How can a small helical protein grip a surface where greasy leucine side chains lie among charged groups and exposed backbone? Burying nonpolar atoms helps, but polar groups that lose their water need new partners. Here that surface belongs to a PASTA domain-containing protein from Pseudonocardia thermophila.

Target sequence: MQEPEKVLVPALVGLDFADATRLAALSGIALDPITGPVREGAVTGQQPLAGTTVPPGSTVQVTVEETGRGGGGGSALIPPPTPLDPTGAGDPAGV

Starting minibinder: SDFELFEIYQELAELVQKAAKDKKSANVEEFERLFKKGIRLAKENDDKEWIRAYEPIYAFFRMILSQ

Co-folded model of the target and the binder:
Amino acid sequence: MQEPEKVLVPALVGLDFADATRLAALSGIALDPITGPVREGAVTGQQPLAGTTVPPGSTVQVTVEETGRGGGGGSALIPPPTPLDPTGAGDPAGV
Amino acid sequence: SDFELFEIYQELAELVQKAAKDKKSANVEEFERLFKKGIRLAKENDDKEWIRAYEPIYAFFRMILSQ
């Protein structure tokens, strides 16, 4: 039994969705735009990341951002630092 | 090593992104030079996964130029 050959996930972020689809097809990868049926826009995220090895024919999920409407609910803040919560380390006494 | 192969691959990907946006600005000489360096290194290491990664990006670059 031979191990299945693997392909390296290409770098798709920064390409238009159409170009990303072509590069993925050449690489033996399928794309799945998880942001809906967006056809005009650039790939802004991908999973798995570029350089990850996957079986041929694997589906890579991409985020495509339309240029016609920016996201931008709320404040564009730096994400808060992840606090280390020491209360998560212990069980509360059964009260 | 995989780190050097990945670094070269990322440079190739940047050149592809530039060519996709403006194929008259495509730096064909630099792309060819980097591709030959990376594919040679991958073959010397017998790294079939990297060889499979390099071939599609070259084919895509050629496709862009032919459009």
């Amino acid at each position: 039994m031979q191990e299945p050959e693997k392909v390296l996930v290409p770098a798709l972020v920064g390409l238009d969705f159409a170009d990303a689809t072509r590069l993925a097809a050449l690489s033996g990868i399928a794309l799945d735009p998880i942001t809906g049926p967006v056809r005009e826009g650039a790939v802004t995220g991908q999973q798995p990341l570029a350089g990850t090895t996957v079986p041929p024919g694997s589906t890579v999920q991409v985020t495509v951002e339309e240029t016609g409407r920016g996201g931008g609910g709320g404040s564009a803040l730096i994400p808060p630092p992840t606090p280390l919560d020491p209360t998560g380390a212990g069980d509360p006494a059964g009260v | 090593s995989d780190f050097e192969l990945f670094e070269i691959y990322q440079e190739l990907a940047e050149l592809v992104q530039k060519a996709a946006k403006d194929k008259k600005s495509a730096n064909v000489e630099e792309f060819e030079r980097l591709f030959k360096k990376g594919i040679r290194l991958a073959k010397e290491n017998d790294d079939k996964e990297w060889i499979r990664a390099y071939e599609p990006i070259y084919a895509f670059f050629r496709m862009i130029l032919s459009q």

All structures and binding effects described here are computed, not measured. Every change is to the binder, and each variant is built on and compared with the best design so far.

## Variant 1

Phe6 grazes target Ala50 and Gly51, Ala53 meets target Leu8, and Phe60 rests on target Asp19, Arg22, Leu23 and Leu26. What follows from Phe6 to Leu, Ala53 to Arg and Phe60 to Leu?

Prediction: The variant is expected to be a weaker binder. No reliable pose emerges, so contacts cannot explain why.

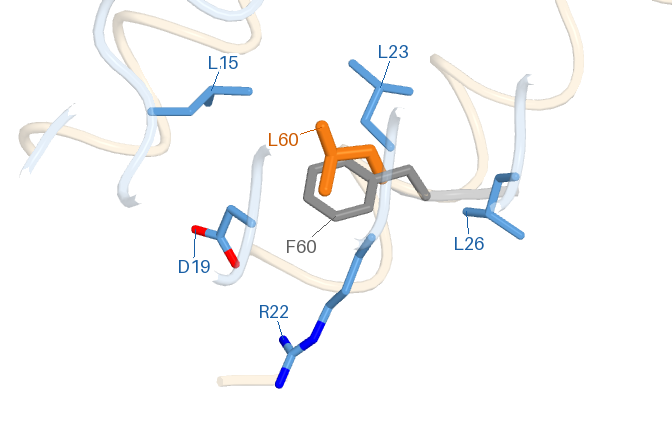
Phe60 to Leu near target Arg22, Leu23 and Leu26, with the old side chain gray, the new one orange and target residues blue. Each close-up shows one of several predicted models, with close polar atoms joined by dashes; a bond that most other predictions lack is treated as absent in the text.

## Variant 2

What does Phe60 to Leu do alone, in binder helix 3 against that same target helix?

Prediction: The score is essentially level, and the start is retained. Leu60 touches only target Arg22 and Leu23, while binder Tyr9 gains a hydrogen bond to the target's Ala11 backbone. The aromatic ring seems dispensable.

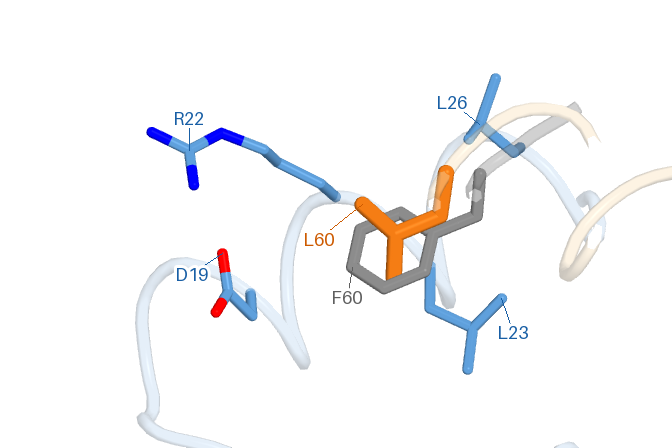
Phe60 to Leu beside target Asp19, Arg22, Leu23 and Leu26.

## Variant 3

Gln17, in helix 1, hydrogen-bonds to the target's Val13 backbone and touches its Leu15. Glu49 skims target Lys6, Leu8 and Thr53, and Ala59 meets target Leu26. How do Gln17 to Arg, Glu49 to Arg and Ala59 to Glu fare?

Prediction: Computed binding hardly moves, so none is kept. Arg17 retains the hydrogen bond and adds target Gly14, and Arg49 reaches target Thr53, but Glu59 only brushes target Leu26. Gains and losses may cancel.

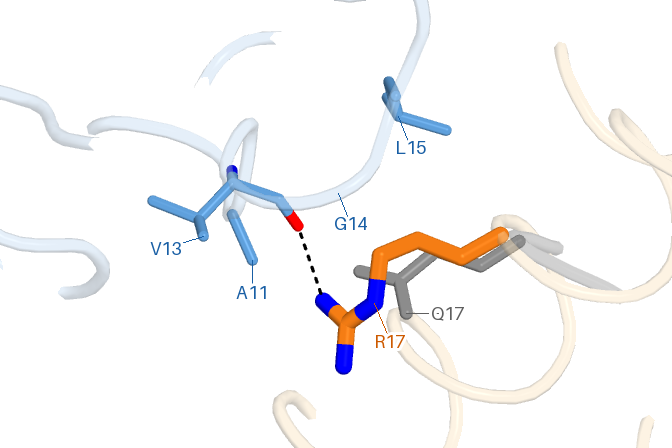
Gln17 to Arg beside target Val13, Gly14 and Leu15.

## Variant 4

Trp50 lies against Leu8 on a target strand. What if Trp50 to Tyr accompanies Gln17 to Arg, beside the target's Val13 loop?

Prediction: The pair is predicted to improve binding, and both carry forward. Tyr50 still covers Leu8, Arg17 only skims the loop, and binder Tyr9 hydrogen-bonds to the target's Val9 backbone. This variant cannot divide the credit.

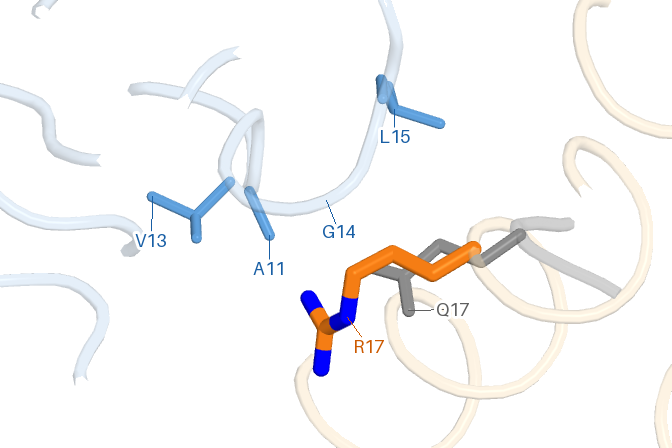
Gln17 to Arg along the target loop from Ala11 to Leu15.

## Variant 5

Arg52 touches target Glu5, Pro56 meets target Leu26 and Ser27, and Phe60 spans target Leu15 and the neighboring helix. What about Arg52 to His, Pro56 to Ala and Phe60 to Trp?

Prediction: The set is computed to be highly unfavorable, with no trustworthy pose. Tryptophan may crowd the helix, but no change is isolated.

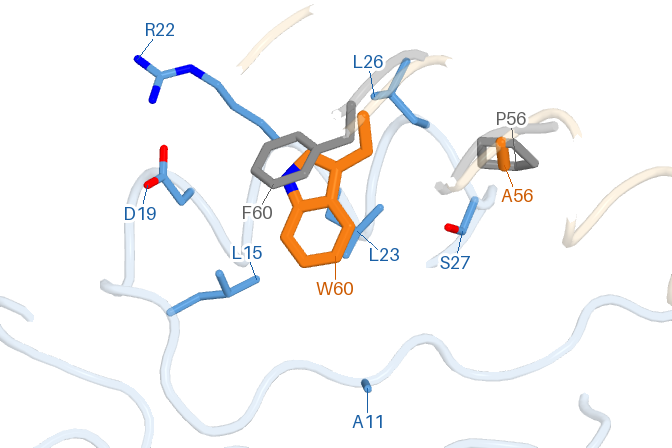
Phe60 to Trp and Pro56 to Ala, overlaid on the earlier pose near target Leu23, Leu26 and Ser27.

## Variant 6

Phe6 contacts target Gly51, and Met63 contacts target Arg22. Do Phe6 to Leu and Met63 to Gln matter?

Prediction: The score barely differs, and neither is adopted. Leu6 only grazes Gly51, and Gln63 grazes target Leu26, suggesting that the old contacts contribute little at this stage.

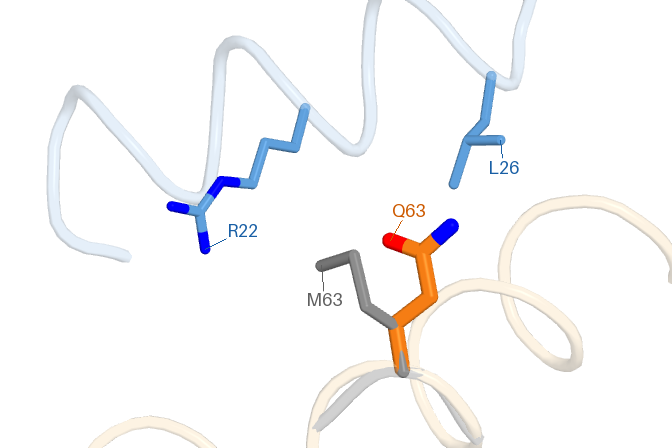
Met63 to Gln near target Arg22 and Leu26.

## Variant 7

Glu49 lightly touches target Lys6, Leu8 and Thr53, while Phe60 covers target Leu15 and the helix. What comes of Glu49 to Ala with Phe60 to Leu?

Prediction: This variant is superior by the score and becomes the best design so far. Leu60 sits on target Asp19, Arg22 and Leu23. Binder Tyr9 trades its hydrogen bond for contact with target Leu8 and Pro10, and binder Phe6 reaches target Ala50. Since Leu60 alone was neutral earlier, removing a charge near Leu8 may be what helps.

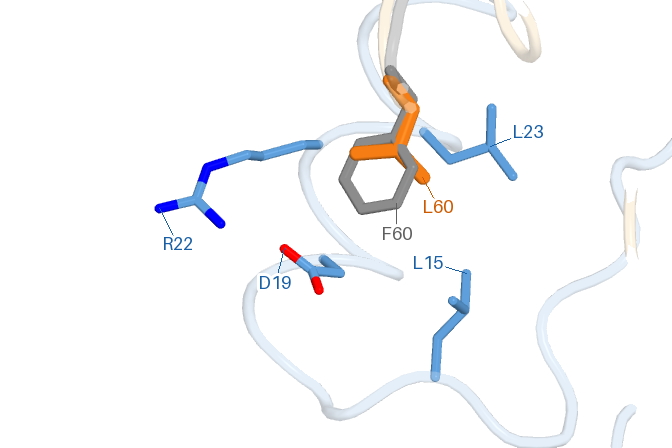
Phe60 to Leu near target Asp19, Arg22 and Leu23, with the old binder overlaid on the new pose.

## Variant 8

Arg17 now hydrogen-bonds to the target's Val13 backbone and lies along its Gly14 and Leu15. What does Arg17 to Gln do?

Prediction: The reversal is predicted to impair binding and is dropped. Gln17 keeps the hydrogen bond but loses the packing, so arginine's longer chain probably earns its place by covering the loop.

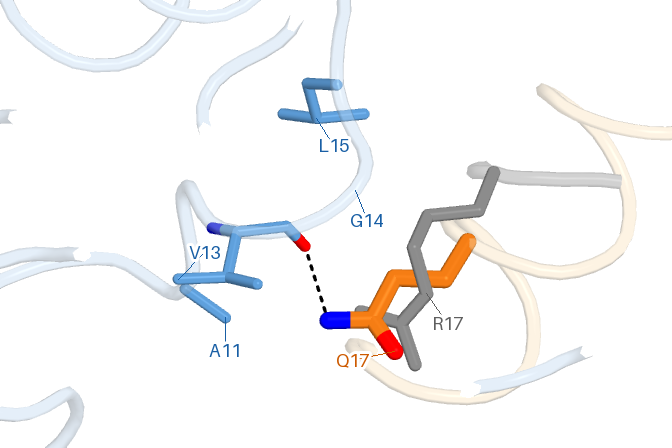
Arg17 to Gln beside target Val13, Gly14 and Leu15.

## Variant 9

Asp2 has no steady target contact, Arg17 holds the target loop, and Met63 meets target Arg22. How do Asp2 to Arg, Arg17 to Glu and Met63 to Arg compare?

Prediction: A much weaker binder is expected, and no dependable pose is found. Glutamate may suit backbone carbonyls poorly, and Arg63 may repel target Arg22, but neither idea is tested separately.

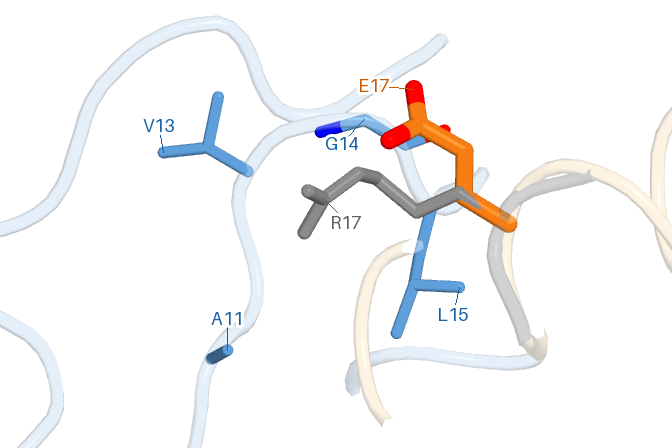
Arg17 to Glu, overlaid on the earlier pose near target Val13 and Leu15.

## Variant 10

Glu11, in helix 1, makes no lasting contact with the target. Does Glu11 to Lys register?

Prediction: The charge reversal is computed to be neutral and is not kept. Lys11 also stays clear of the target, which likely explains the indifference.

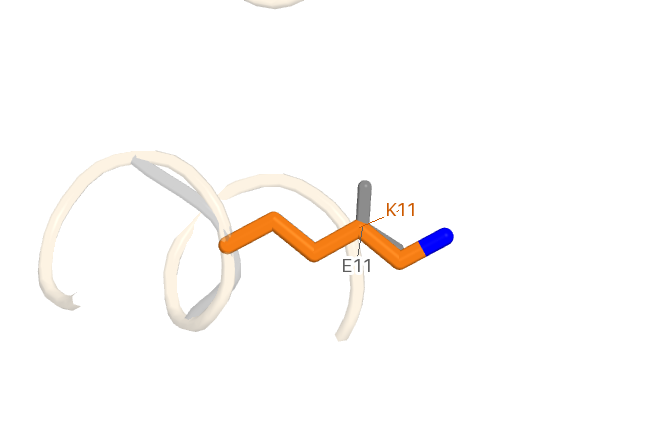
Glu11 to Lys, with the old binder overlaid on the new pose and no target residue close enough to draw.

## Variant 11

Tyr50 covers target Leu8, and Arg52 touches target Glu5. What is the effect of Tyr50 to Ile and Arg52 to Tyr?

Prediction: The pair is far inferior by the score. Ile50 scarcely reaches Leu8, and Tyr52 meets target Pro4 instead of Glu5. Losing either a broad ring or a positive charge near glutamate could be responsible.

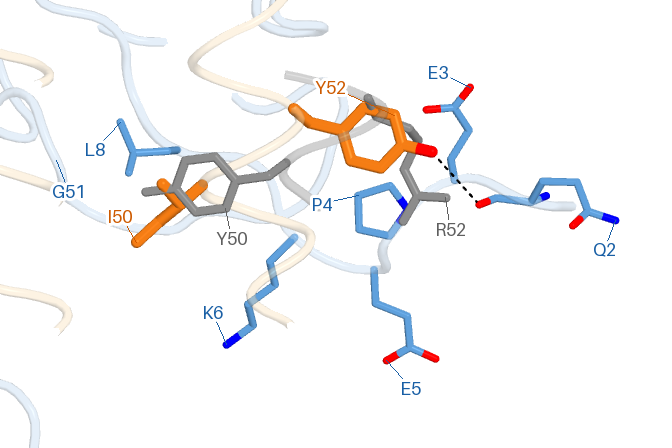
Arg52 to Tyr and Tyr50 to Ile near target Pro4, Glu5 and Leu8.

## Variant 12

Asp2 lacks a steady partner, while Phe6 rests on target Ala50 and Gly51. What happens with Asp2 to Asn and Phe6 to Ile?

Prediction: Binding is predicted to be severely impaired, with no credible pose. Leucine was tolerated at position 6 in variant 6, so isoleucine's branching near the backbone may be at fault, though Asn2 cannot be excluded.

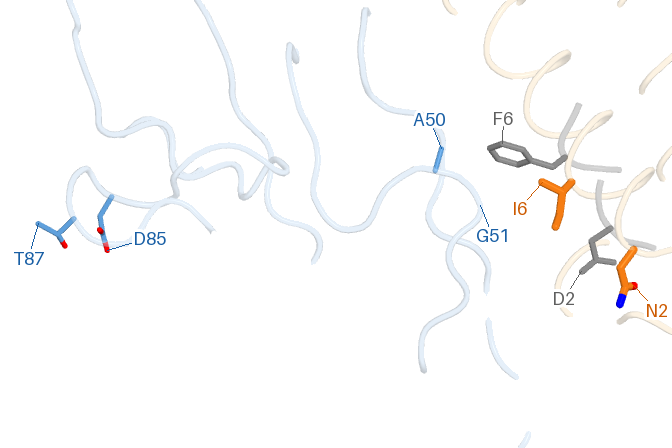
Phe6 to Ile and Asp2 to Asn, with target Ala50, Gly51, Asp85 and Thr87.

## Variant 13

Ala20, in helix 1, just brushes target Asp19. How does Ala20 to Tyr fare?

Prediction: The change is computed to be unfavorable. Tyr20 packs against target Leu15, Asp16 and Asp19, hydrogen-bonding to Asp19 and the Asp16 backbone, while binder Phe6 loses target Ala50. The added contacts may not repay the cost of stripping water from the aspartates.

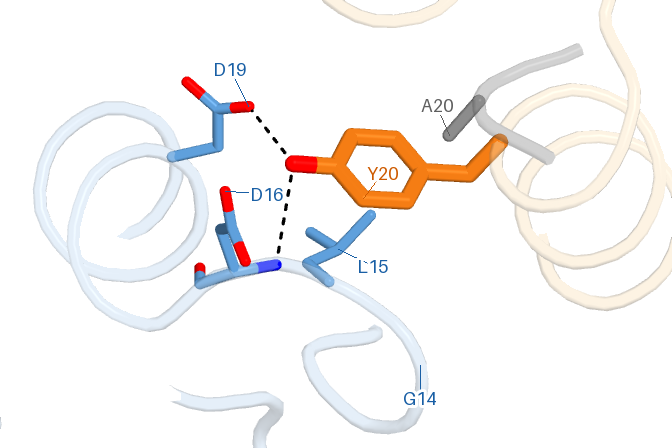
Ala20 to Tyr beside target Leu15, Asp16 and Asp19.

## Variant 14

Pro56 sits within helix 3, against target Leu26 and Ser27. What does Pro56 to Ala do alone?

Prediction: A much stronger binder is expected, and Ala56 is kept. It preserves both contacts, while binder Ala49 and Arg52 reach target Val7 and binder Ile57 meets target Leu23. Alanine restores the backbone NH that proline lacks, probably letting the helix settle better. Variant 5's loss therefore likely came from its other changes.

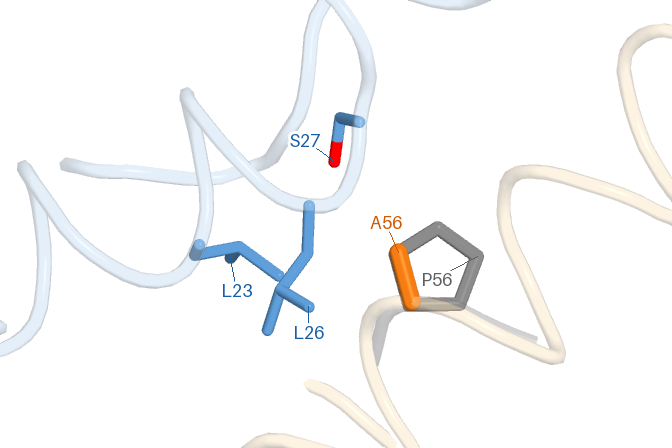
Pro56 to Ala near target Leu23, Leu26 and Ser27.

## Variant 15

Asp2 and Phe3 have no steady target contacts, and Ile57 touches target Leu23. What results from Asp2 to Pro, Phe3 to Pro and Ile57 to Asn?

Prediction: The trio is superior by the score, and all are carried forward. The prolines stay off the target, Asn57 only grazes Leu23, and binder Tyr9 loses target Pro10. The contacts do not explain the gain.

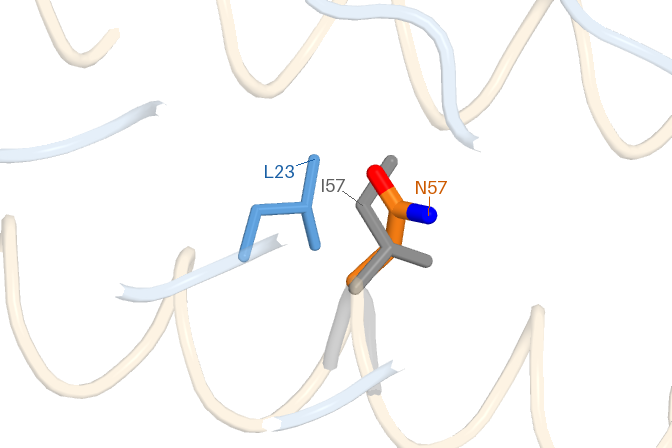
Ile57 to Asn beside target Leu23.

## Variant 16

Glu29, in helix 2, has no regular target partner, and Leu60 meets target Asp19, Arg22 and Leu23. What about Glu29 to Lys with Leu60 to Phe?

Prediction: The pair is predicted to impair binding. Phe60 adds target Leu26, but the pose shifts. Binder Tyr9 and Ala49 lose packing on target Ala11 and Val7, respectively, although Tyr9 hydrogen-bonds to the target's Val9 backbone and binder Arg52 forms a salt bridge with target Glu5. The ring may fit this later design less well, though Lys29 could contribute.

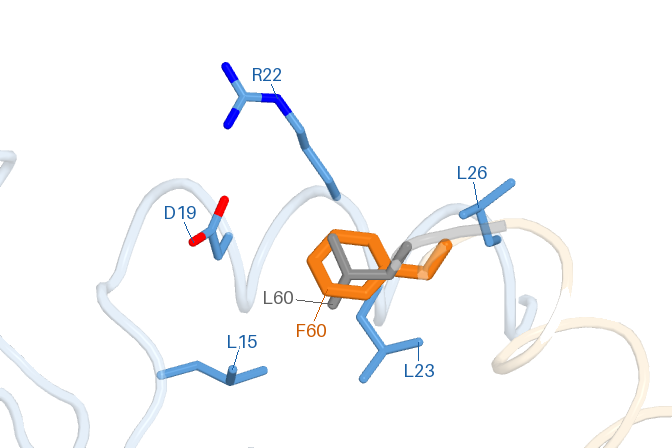
Leu60 to Phe near target Arg22, Leu23 and Leu26.

## Variant 17

Tyr9 covers target Leu8 and Ala11 and hydrogen-bonds to the latter's backbone. Lys48 has no steady contact, and Ile64 skims target Asp19. How do Tyr9 to Gln, Lys48 to His and Ile64 to Val compare?

Prediction: The variant is inferior by the score. Gln9 hydrogen-bonds to the target's Val9 backbone but loses the ring's packing, a plausible cause since His48 and Val64 leave their own contacts unchanged.

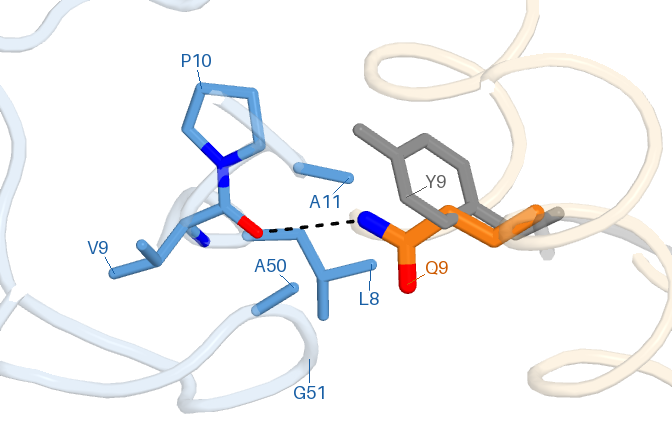
Tyr9 to Gln near target Leu8, Val9 and Ala11.

## Variant 18

Ala49 meets target Val7, Ala59 meets target Leu26, and Leu60 lies on the target helix. What follows from Ala49 to Ile, Ala59 to Gln and Leu60 to Trp?

Prediction: Together they are computed to be strongly unfavorable. Ile49 adds target Lys6, Leu8 and Thr53, and Trp60 adds target Leu26, which Gln59 barely reaches. Binder Tyr9 slips from target Ala11 to Pro10. The combined bulk may prevent a close fit.

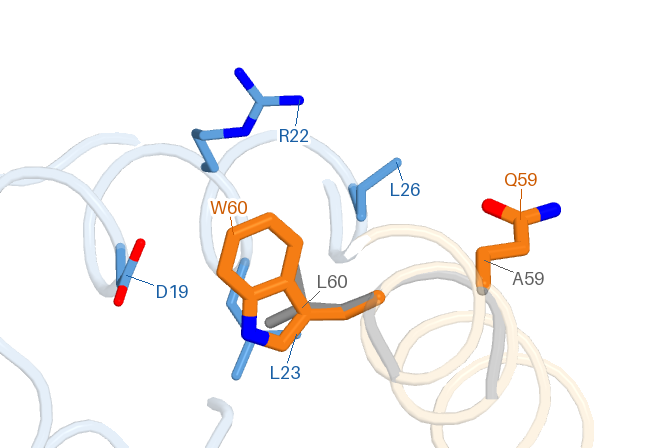
Leu60 to Trp and Ala59 to Gln near target Arg22, Leu23 and Leu26, with the old binder overlaid on the new pose.

## Variant 19

Arg17 lies along target Gly14 and Leu15, and Tyr50 covers target Leu8. What do Arg17 to Ala and Tyr50 to Arg do?

Prediction: The result is expected to be a far weaker binder. Ala17 hardly reaches Leu15, Arg50 still touches Leu8, and the pose shifts, taking binder Phe6 off target Ala50 and Gly51. Lost loop coverage and a charge against leucine may both count.

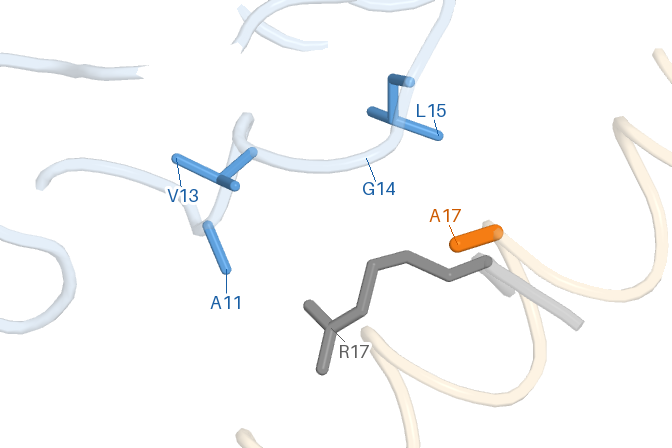
Arg17 to Ala beside target Gly14 and Leu15.

## What the target wants

The overall best is variant 15, far superior to the start by the score and with a confidently predicted interface. It carries Asp2 to Pro, Phe3 to Pro, Gln17 to Arg, Glu49 to Ala, Trp50 to Tyr, Pro56 to Ala, Ile57 to Asn and Phe60 to Leu.

Final sequence: SPPELFEIYQELAELVRKAAKDKKSANVEEFERLFKKGIRLAKENDDKAYIRAYEANYALFRMILSQ

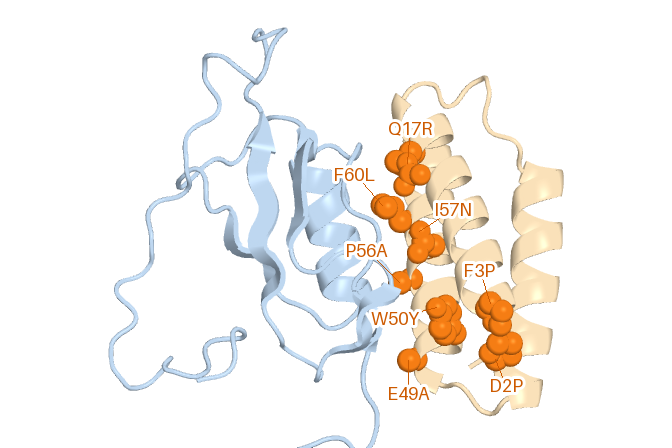
The final complex, with the target pale blue, the binder pale orange and side chains that differ from the start as orange spheres.

On binder helix 1, the predictions favor a long Arg17 across target Gly14 and Leu15, a Tyr9 that both covers target Leu8 and hydrogen-bonds to the Ala11 backbone, and Phe6 over target Ala50 and Gly51.

On helix 3, they favor an aromatic Tyr50 with a small Ala53 at target Leu8, Ala49 at target Val7, and Ala56 and Ala59 at target Leu26. Arg52 hydrogen-bonds to the target's Leu26 backbone, and a medium-sized, nonpolar Leu60 fits against target Asp19, Arg22 and Leu23.

The clearest things to avoid, since they were compared singly, are proline at binder position 56, glutamine at 17 and tyrosine at 20. Combined changes also caution against tryptophan at 60, isoleucine at 6 and losing the rings at 9 or 50. Overall, the predictions favor a close fit, mostly through compact side chains on helix 3, over extra contacts made by added bulk.